Side chains at the interface of a minibinder and a HypC/HybG/HupF chaperone

A phenylalanine projects from a beta strand at the binding site of our target, a bacterial hydrogenase formation chaperone of the HypC/HybG/HupF family. Around it lie small nonpolar side chains, loops and a few acidic residues. The binder is a helical miniprotein of 90 residues. All structures and binding outcomes here are computer predictions, not measurements.

Target sequence: MCIGIPARIIELLDAECYLAIAELNGEKRSISIAALVDDEHPAESCVGEWVLVHVGFAVSRLDEAEALQRLALLNELGTIQSTLGTS

Starting binder: SMEILMTIAELQEILRKLMEESDEVEDEPEELRRLRLFFYDVRDFLREAKYMEDEEELRNVLRKMRKVLKKMKKKLKRIKAEKAAEGGHN

Here is the predicted structure of the unmutated complex.
Amino acid sequence: MCIGIPARIIELLDAECYLAIAELNGEKRSISIAALVDDEHPAESCVGEWVLVHVGFAVSRLDEAEALQRLALLNELGTIQSTLGTS
Amino acid sequence: SMEILMTIAELQEILRKLMEESDEVEDEPEELRRLRLFFYDVRDFLREAKYMEDEEELRNVLRKMRKVLKKMKKKLKRIKAEKAAEGGHN
Repeated sequence: MCIGIPARIIELLDAECYLAIAELNGEKRSISIAALVDDEHPAESCVGEWVLVHVGFAVSRLDEAEALQRLALLNELGTIQSTLGTS
Repeated sequence: SMEILMTIAELQEILRKLMEESDEVEDEPEELRRLRLFFYDVRDFLREAKYMEDEEELRNVLRKMRKVLKKMKKKLKRIKAEKAAEGGHN
């Protein structure tokens, strides 16, 4: 099961290699924005945007409301799993 | 879908060849190191791609990834050519 995690793109690490630094669960990590960039959306336009991350790749853009809703859900699932002791 | 699985397998083979080619460069410049990190990220993503539930989203990502891998192949060839020219100036 591959659950996407919302992240906010903070800065570009290497625009030519499609690498960016994103804040994900309060931590800064490198991710790829290769799936977001095209002729109409240069790498620079991704800075400050919310994105959905699967296995180190930003696969789609999210508006802030969607990102916060997904984060709230993920936090609830993490709390539920910890309380039940299933992990 | 069979189409998605075949596309994933095709991209995995393309990536495998690119990673082999990138391994042939000695004293790698920083740009090549970052390119290899990108290849590694793509490899990890493709291994898990079949588990994505949204097929339309997955098709879009795979299509863009093919285009990006073509660009990265050209970048790799440029890096290798520049490295070869550097050695010839010694």

The phenylalanine is target F57, and the binder meets it with helices 2 and 3. Every mutation is in the binder, and each variant is made from, and compared with, the best design so far.

We begin with V42T in helix 2, where valine rests against target F57. Predicted binding is stronger, and the mutation is carried forward. Threonine only grazes the ring, while binder L37 and M52 gain contacts with target L19 and H54, respectively. The two side chains have similar shapes, so the benefit may come from a small shift in how the helix sits.

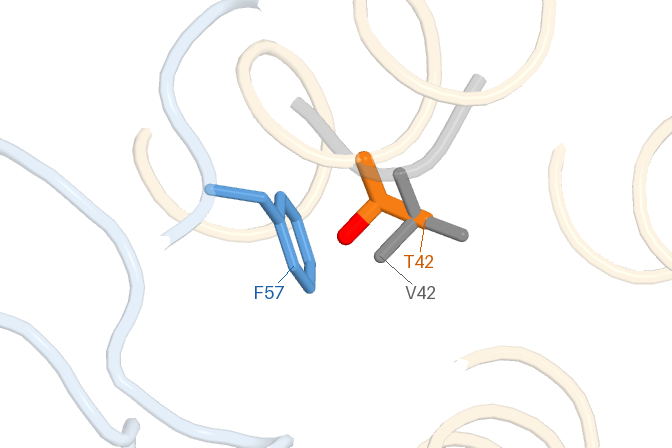
V42T beside target F57, with the old side chain in gray, the new one in orange and target residues in blue. Dashes in these pictures mark polar contacts in a single prediction; the text follows the consensus of the predictions, so the two can differ.

One turn along, F45T replaces a ring that lies against target H54, F57 and V59. Predicted binding is far weaker, and the binder can no longer be placed reliably. Threonine is probably too short to cover this strand surface.

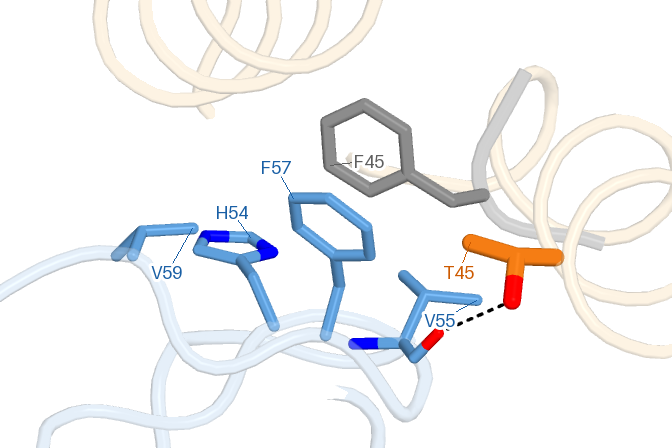
F45T with target H54, V55, F57 and V59.

F38Y adds a hydroxyl to a helix 2 ring that brushes target C17, L19, S32, A34 and F57. This weakens predicted binding. Tyrosine loses the light contacts with target L19 and F57, and binder L37 also leaves L19. The site may not accommodate a longer ring with a polar tip.

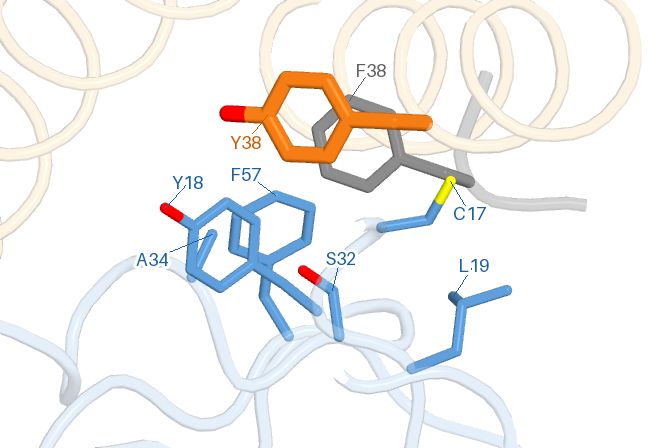
F38Y among target C17, L19, S32, A34 and F57.

F38W puts tryptophan in place of the same loosely held phenylalanine. Predicted binding is again weaker. No dependable arrangement of the complex emerges, so crowding by the larger ring is only a possible explanation.

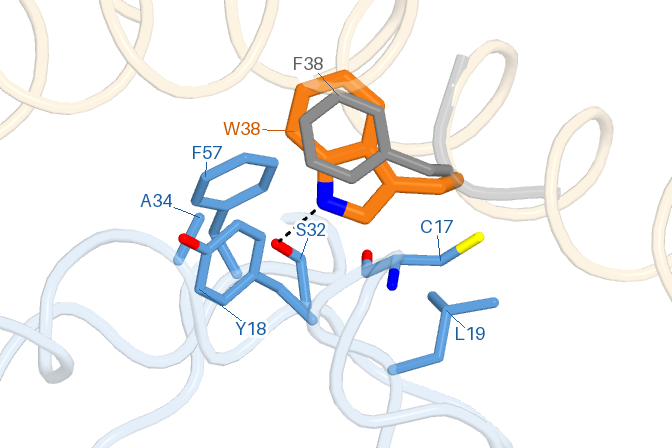
F38W among target C17, L19, S32, A34 and F57.

T42F+V61L enlarges both the threonine beside target F57 and a helix 3 valine that meets target A35 and V59. The pair gives weaker predicted binding, with the binder's placement uncertain. Added bulk could hold the surfaces apart, but either mutation might be responsible.

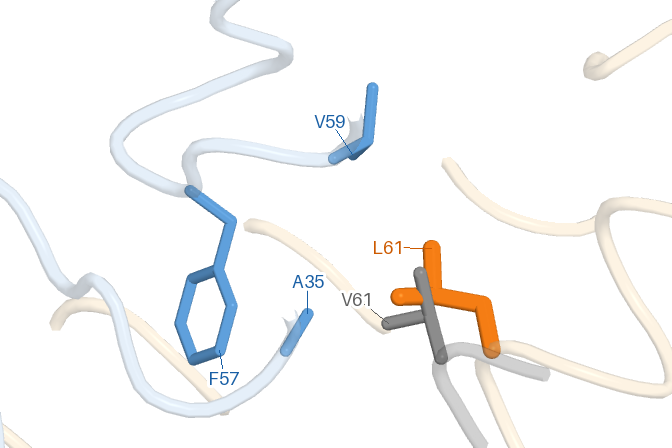
V61L with target A35, F57 and V59.

In D44Q+F45V, the original aspartate skims target V55, and the phenylalanine covers target H54, F57 and V59. Predicted binding falls sharply, leaving no well-defined complex. The resemblance to F45T points to loss of the ring, which a small nonpolar residue seems unable to replace, although D44Q may contribute.

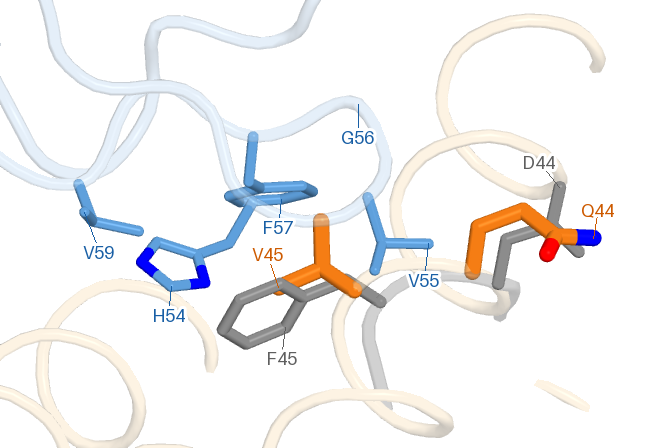
D44Q+F45V laid onto the earlier design's pose, with target H54, V55, F57 and V59.

E48L exchanges a helix 2 glutamate lying against target V55 for leucine. Predicted binding is about the same, so glutamate stays. Leucine touches the same valine, suggesting that this contact depends little on charge.

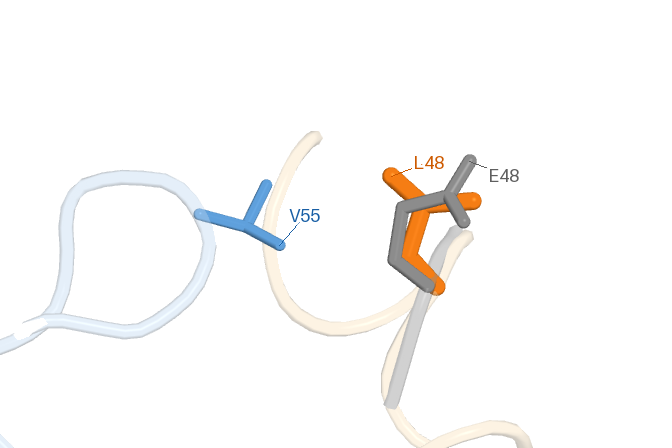
E48L beside target V55.

V61L+K64L changes the valine over target A35 and V59 together with a nearby lysine. That lysine lies along target A35, hydrogen bonds to its backbone and forms a salt bridge with target D38. The result is far weaker predicted binding and no reliable binding geometry. Leucine can make neither polar interaction, a plausible cost, but the effect cannot be separated from that of V61L.

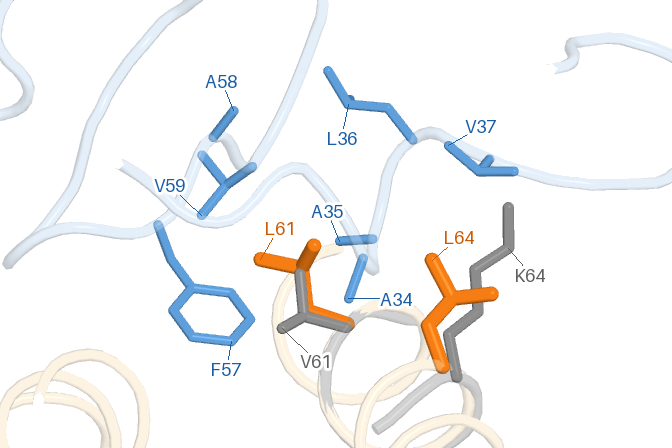
V61L+K64L laid onto the earlier design's pose, with target A35, V37, F57 and V59.

F38I returns to the ring that lightly contacts target C17, L19, S32, A34 and F57. With isoleucine, predicted binding is weaker and the complex is poorly defined. Isoleucine branches right next to the backbone, which may fit awkwardly at this point in the helix.

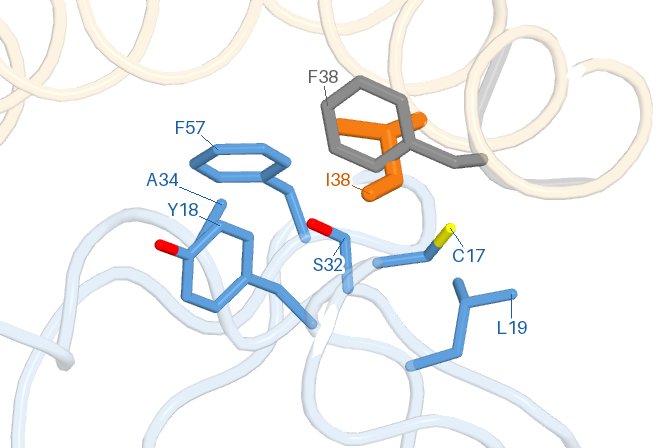
F38I among target C17, L19, S32, A34 and F57.

E57L+V68R alters two helix 3 positions. The glutamate touches target V59 and hydrogen bonds to target S60, while the valine sits against target Y18 and A34. Predicted binding becomes stronger, and both mutations join V42T in the best design so far. Leucine keeps the V59 contact without the hydrogen bond. Arginine retains valine's partners, reaches target V37 and hydrogen bonds to the backbone of target A34 and V37. Binder D41 also comes against target F57. Arginine's long reach and hydrogen bond donors suit a loop with available carbonyls and may explain the gain, though the pair shares the credit.

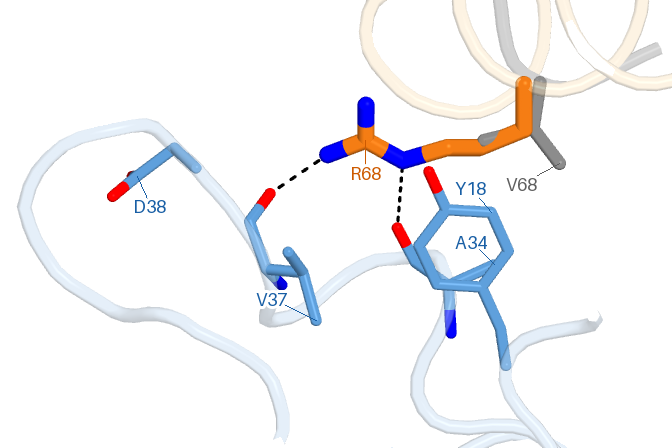
V68R with target Y18, A34, V37 and D38.

R68Y substitutes tyrosine for the arginine bonded to that loop. Predicted binding weakens. Tyrosine still meets target Y18 and A34, but the backbone bonds disappear. So do the salt bridge from binder R34 to target D14 and the contacts of binder L37 and D41 with target L19 and F57. Packing alone appears not to replace what arginine supplies.

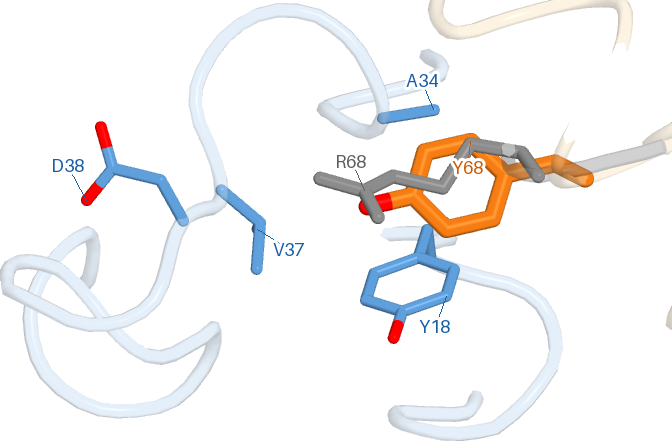
R68Y with target Y18, A34, V37 and D38.

M52Y+R68V changes a loop methionine that grazes target H54 and turns the loop-binding arginine back into valine. This combination is predicted to bind more weakly. Tyrosine makes fuller contact with target H54, but valine reaches only target Y18 and A34. As with R68Y, the missing backbone bonds are the likely cost, while the separate effect of M52Y is unknown.

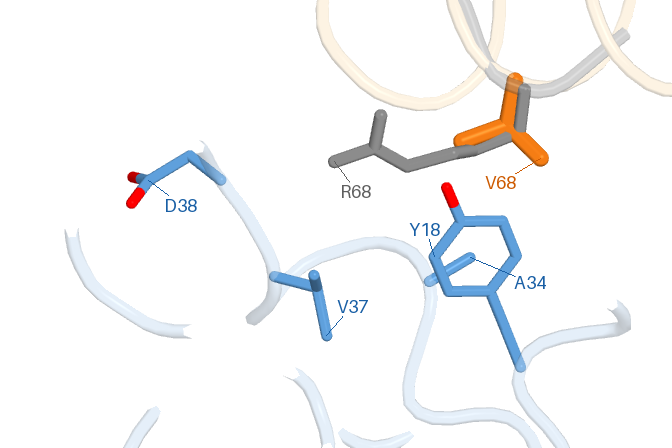
R68V with target Y18, A34, V37 and D38.

K75G removes a helix 3 side chain that forms a salt bridge with target E16 and touches target C17. Weaker predicted binding follows. Glycine makes no lasting contact, and a new salt bridge from binder K71 to target E16 evidently does not compensate. Glycine's flexibility may also loosen the helix.

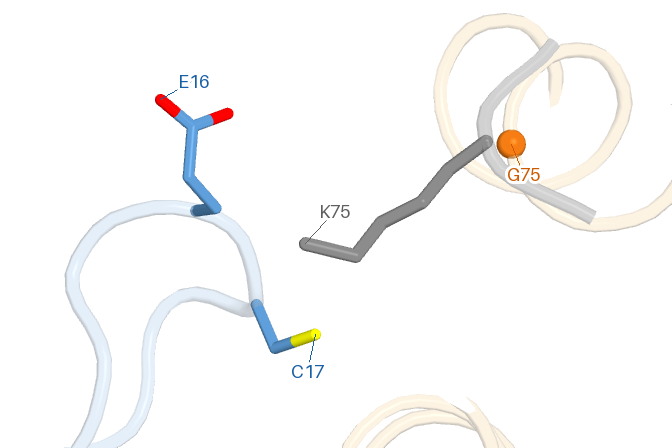
K75G beside target E16 and C17.

D41L replaces a helix 2 aspartate lying against target F57. Predicted binding is far stronger, and the mutation is kept. Leucine settles against the target strand at I31 and S32. Burying a carboxylate without a partner costs it favorable interactions with water, so leucine probably removes that penalty while adding nonpolar packing.

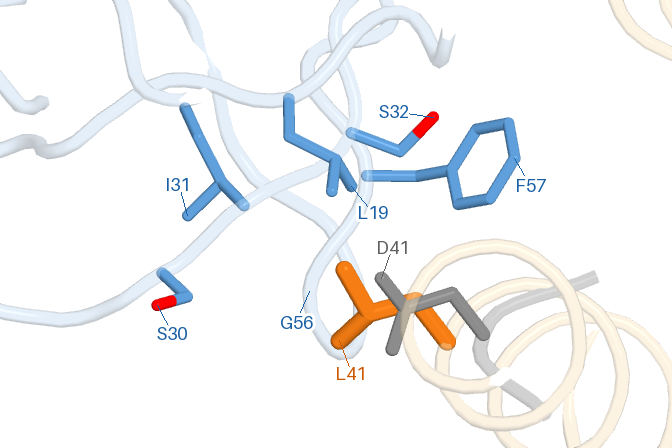
D41L with target L19, I31, S32 and F57.

Y51F takes the hydroxyl off a helix 2 tyrosine that just reaches target M1 and C2. Predicted binding hardly changes, and tyrosine is retained. Phenylalanine brushes only C2, consistent with a peripheral position where the hydroxyl matters little.

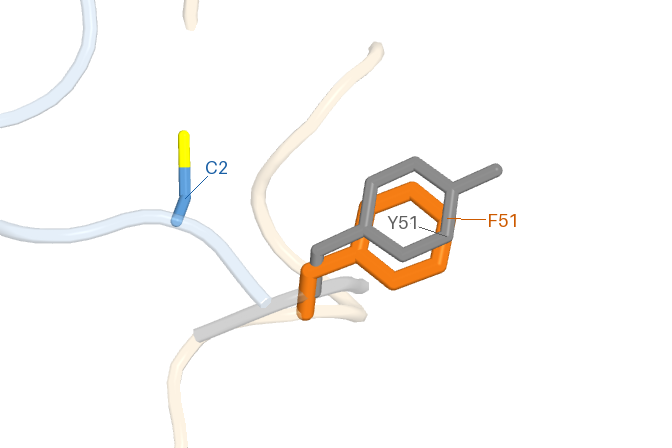
Y51F beside target C2.

R34V shortens a helix 2 arginine that lies across target L13, D14 and L19 and hydrogen bonds to the L13 backbone. Predicted binding holds about level, and the mutation is not adopted. Valine contacts target D14 and C17, while binder R68 gains a hydrogen bond to target Y18. These contacts may offset the losses, or the original backbone bond may be worth little.

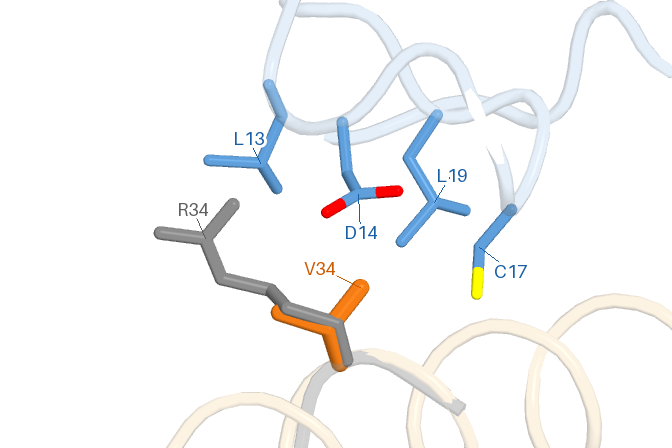
R34V with target L13, D14, C17 and L19.

M72W introduces a large ring in helix 3, where methionine rests on target C17 and Y18. The variant has weaker predicted binding. Tryptophan keeps both partners and adds target E16, but its neighbors rearrange. Despite some gains elsewhere, binder F38 and K75 lose their packing against target C17, as does binder K71 against target Y18. The ring may displace more useful contact than it supplies.

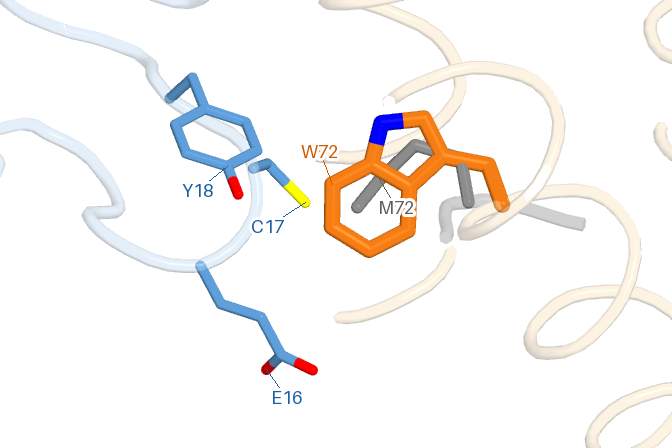
M72W with target E16, C17 and Y18.

F38L replaces a phenylalanine that now leans on target C17. Predicted binding is essentially unchanged, so phenylalanine remains. Leucine contacts target L19 instead, and binder R34 picks up target C17. A moderately sized nonpolar residue without branching next to the backbone seems sufficient, although the earlier mutations here were made in a different background.

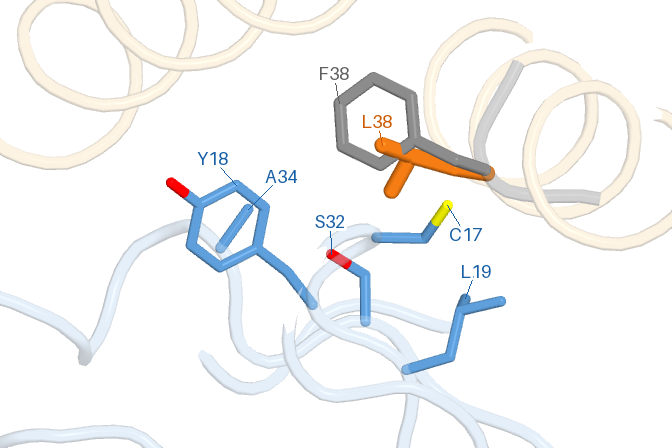
F38L among target C17, Y18, L19, S32 and A34.

Y51H+E53L changes the tyrosine that skims target M1 and C2 and a loop glutamate that touches target M1. There is no appreciable change in predicted binding, and the pair is not kept. Histidine grazes C2 and leucine maintains the M1 contact, suggesting that the target's amino terminus is not very selective.

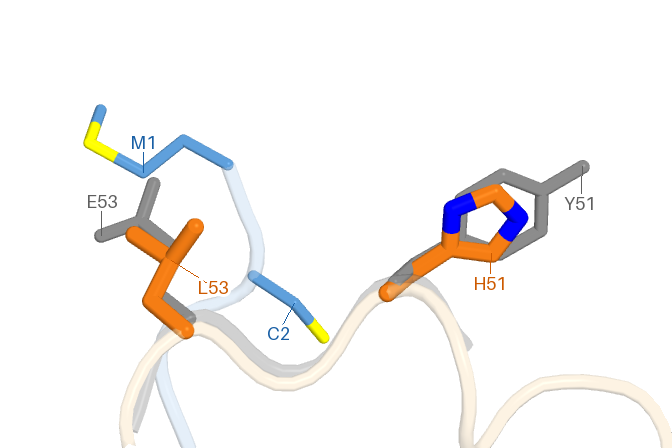
Y51H+E53L beside target M1 and C2.

The best design overall is D41L+V42T+E57L+V68R. Its predicted binding is far stronger than that of the starting binder, and its interface is modelled with confidence.

Final binder: SMEILMTIAELQEILRKLMEESDEVEDEPEELRRLRLFFYLTRDFLREAKYMEDEELLRNVLRKMRKRLKKMKKKLKRIKAEKAAEGGHN

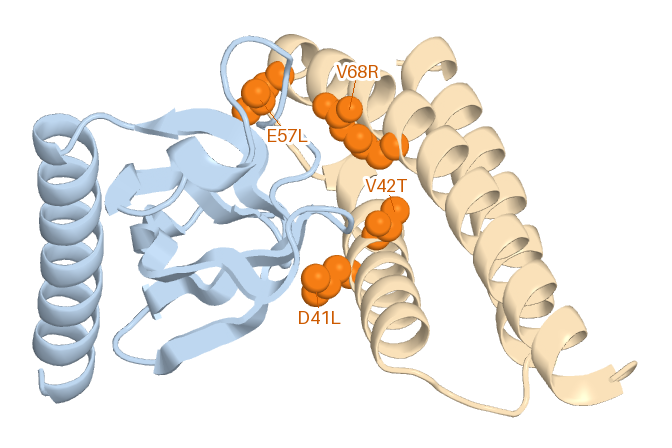
The final complex, with the target in pale blue, the binder in pale orange and side chains that differ from the start as orange spheres.

Against this target, the predictions favor an uncharged, mostly nonpolar center over the strands. Binder position 45 does best with phenylalanine spanning target H54, F57 and V59, and position 41 with leucine against target I31 and S32. Threonine is preferred to valine at binder position 42, and either phenylalanine or leucine serves at 38. Valine is the safer choice at 61, though leucine was tried only alongside other mutations.

Toward the target's loops, the predictions favor long, positively charged side chains: binder R68 for the backbone of target A34 and V37, binder K75 for target E16 and, less certainly, binder K64 for target A35 and D38. Binder positions 34, 48, 51 and 53 tolerate the alternatives tried. For strong predicted binding, avoid aspartate at 41, a small residue at 45, tyrosine, tryptophan or isoleucine at 38, tryptophan at 72, and mutations that strip helix 3 of its polar contacts with the target's loops.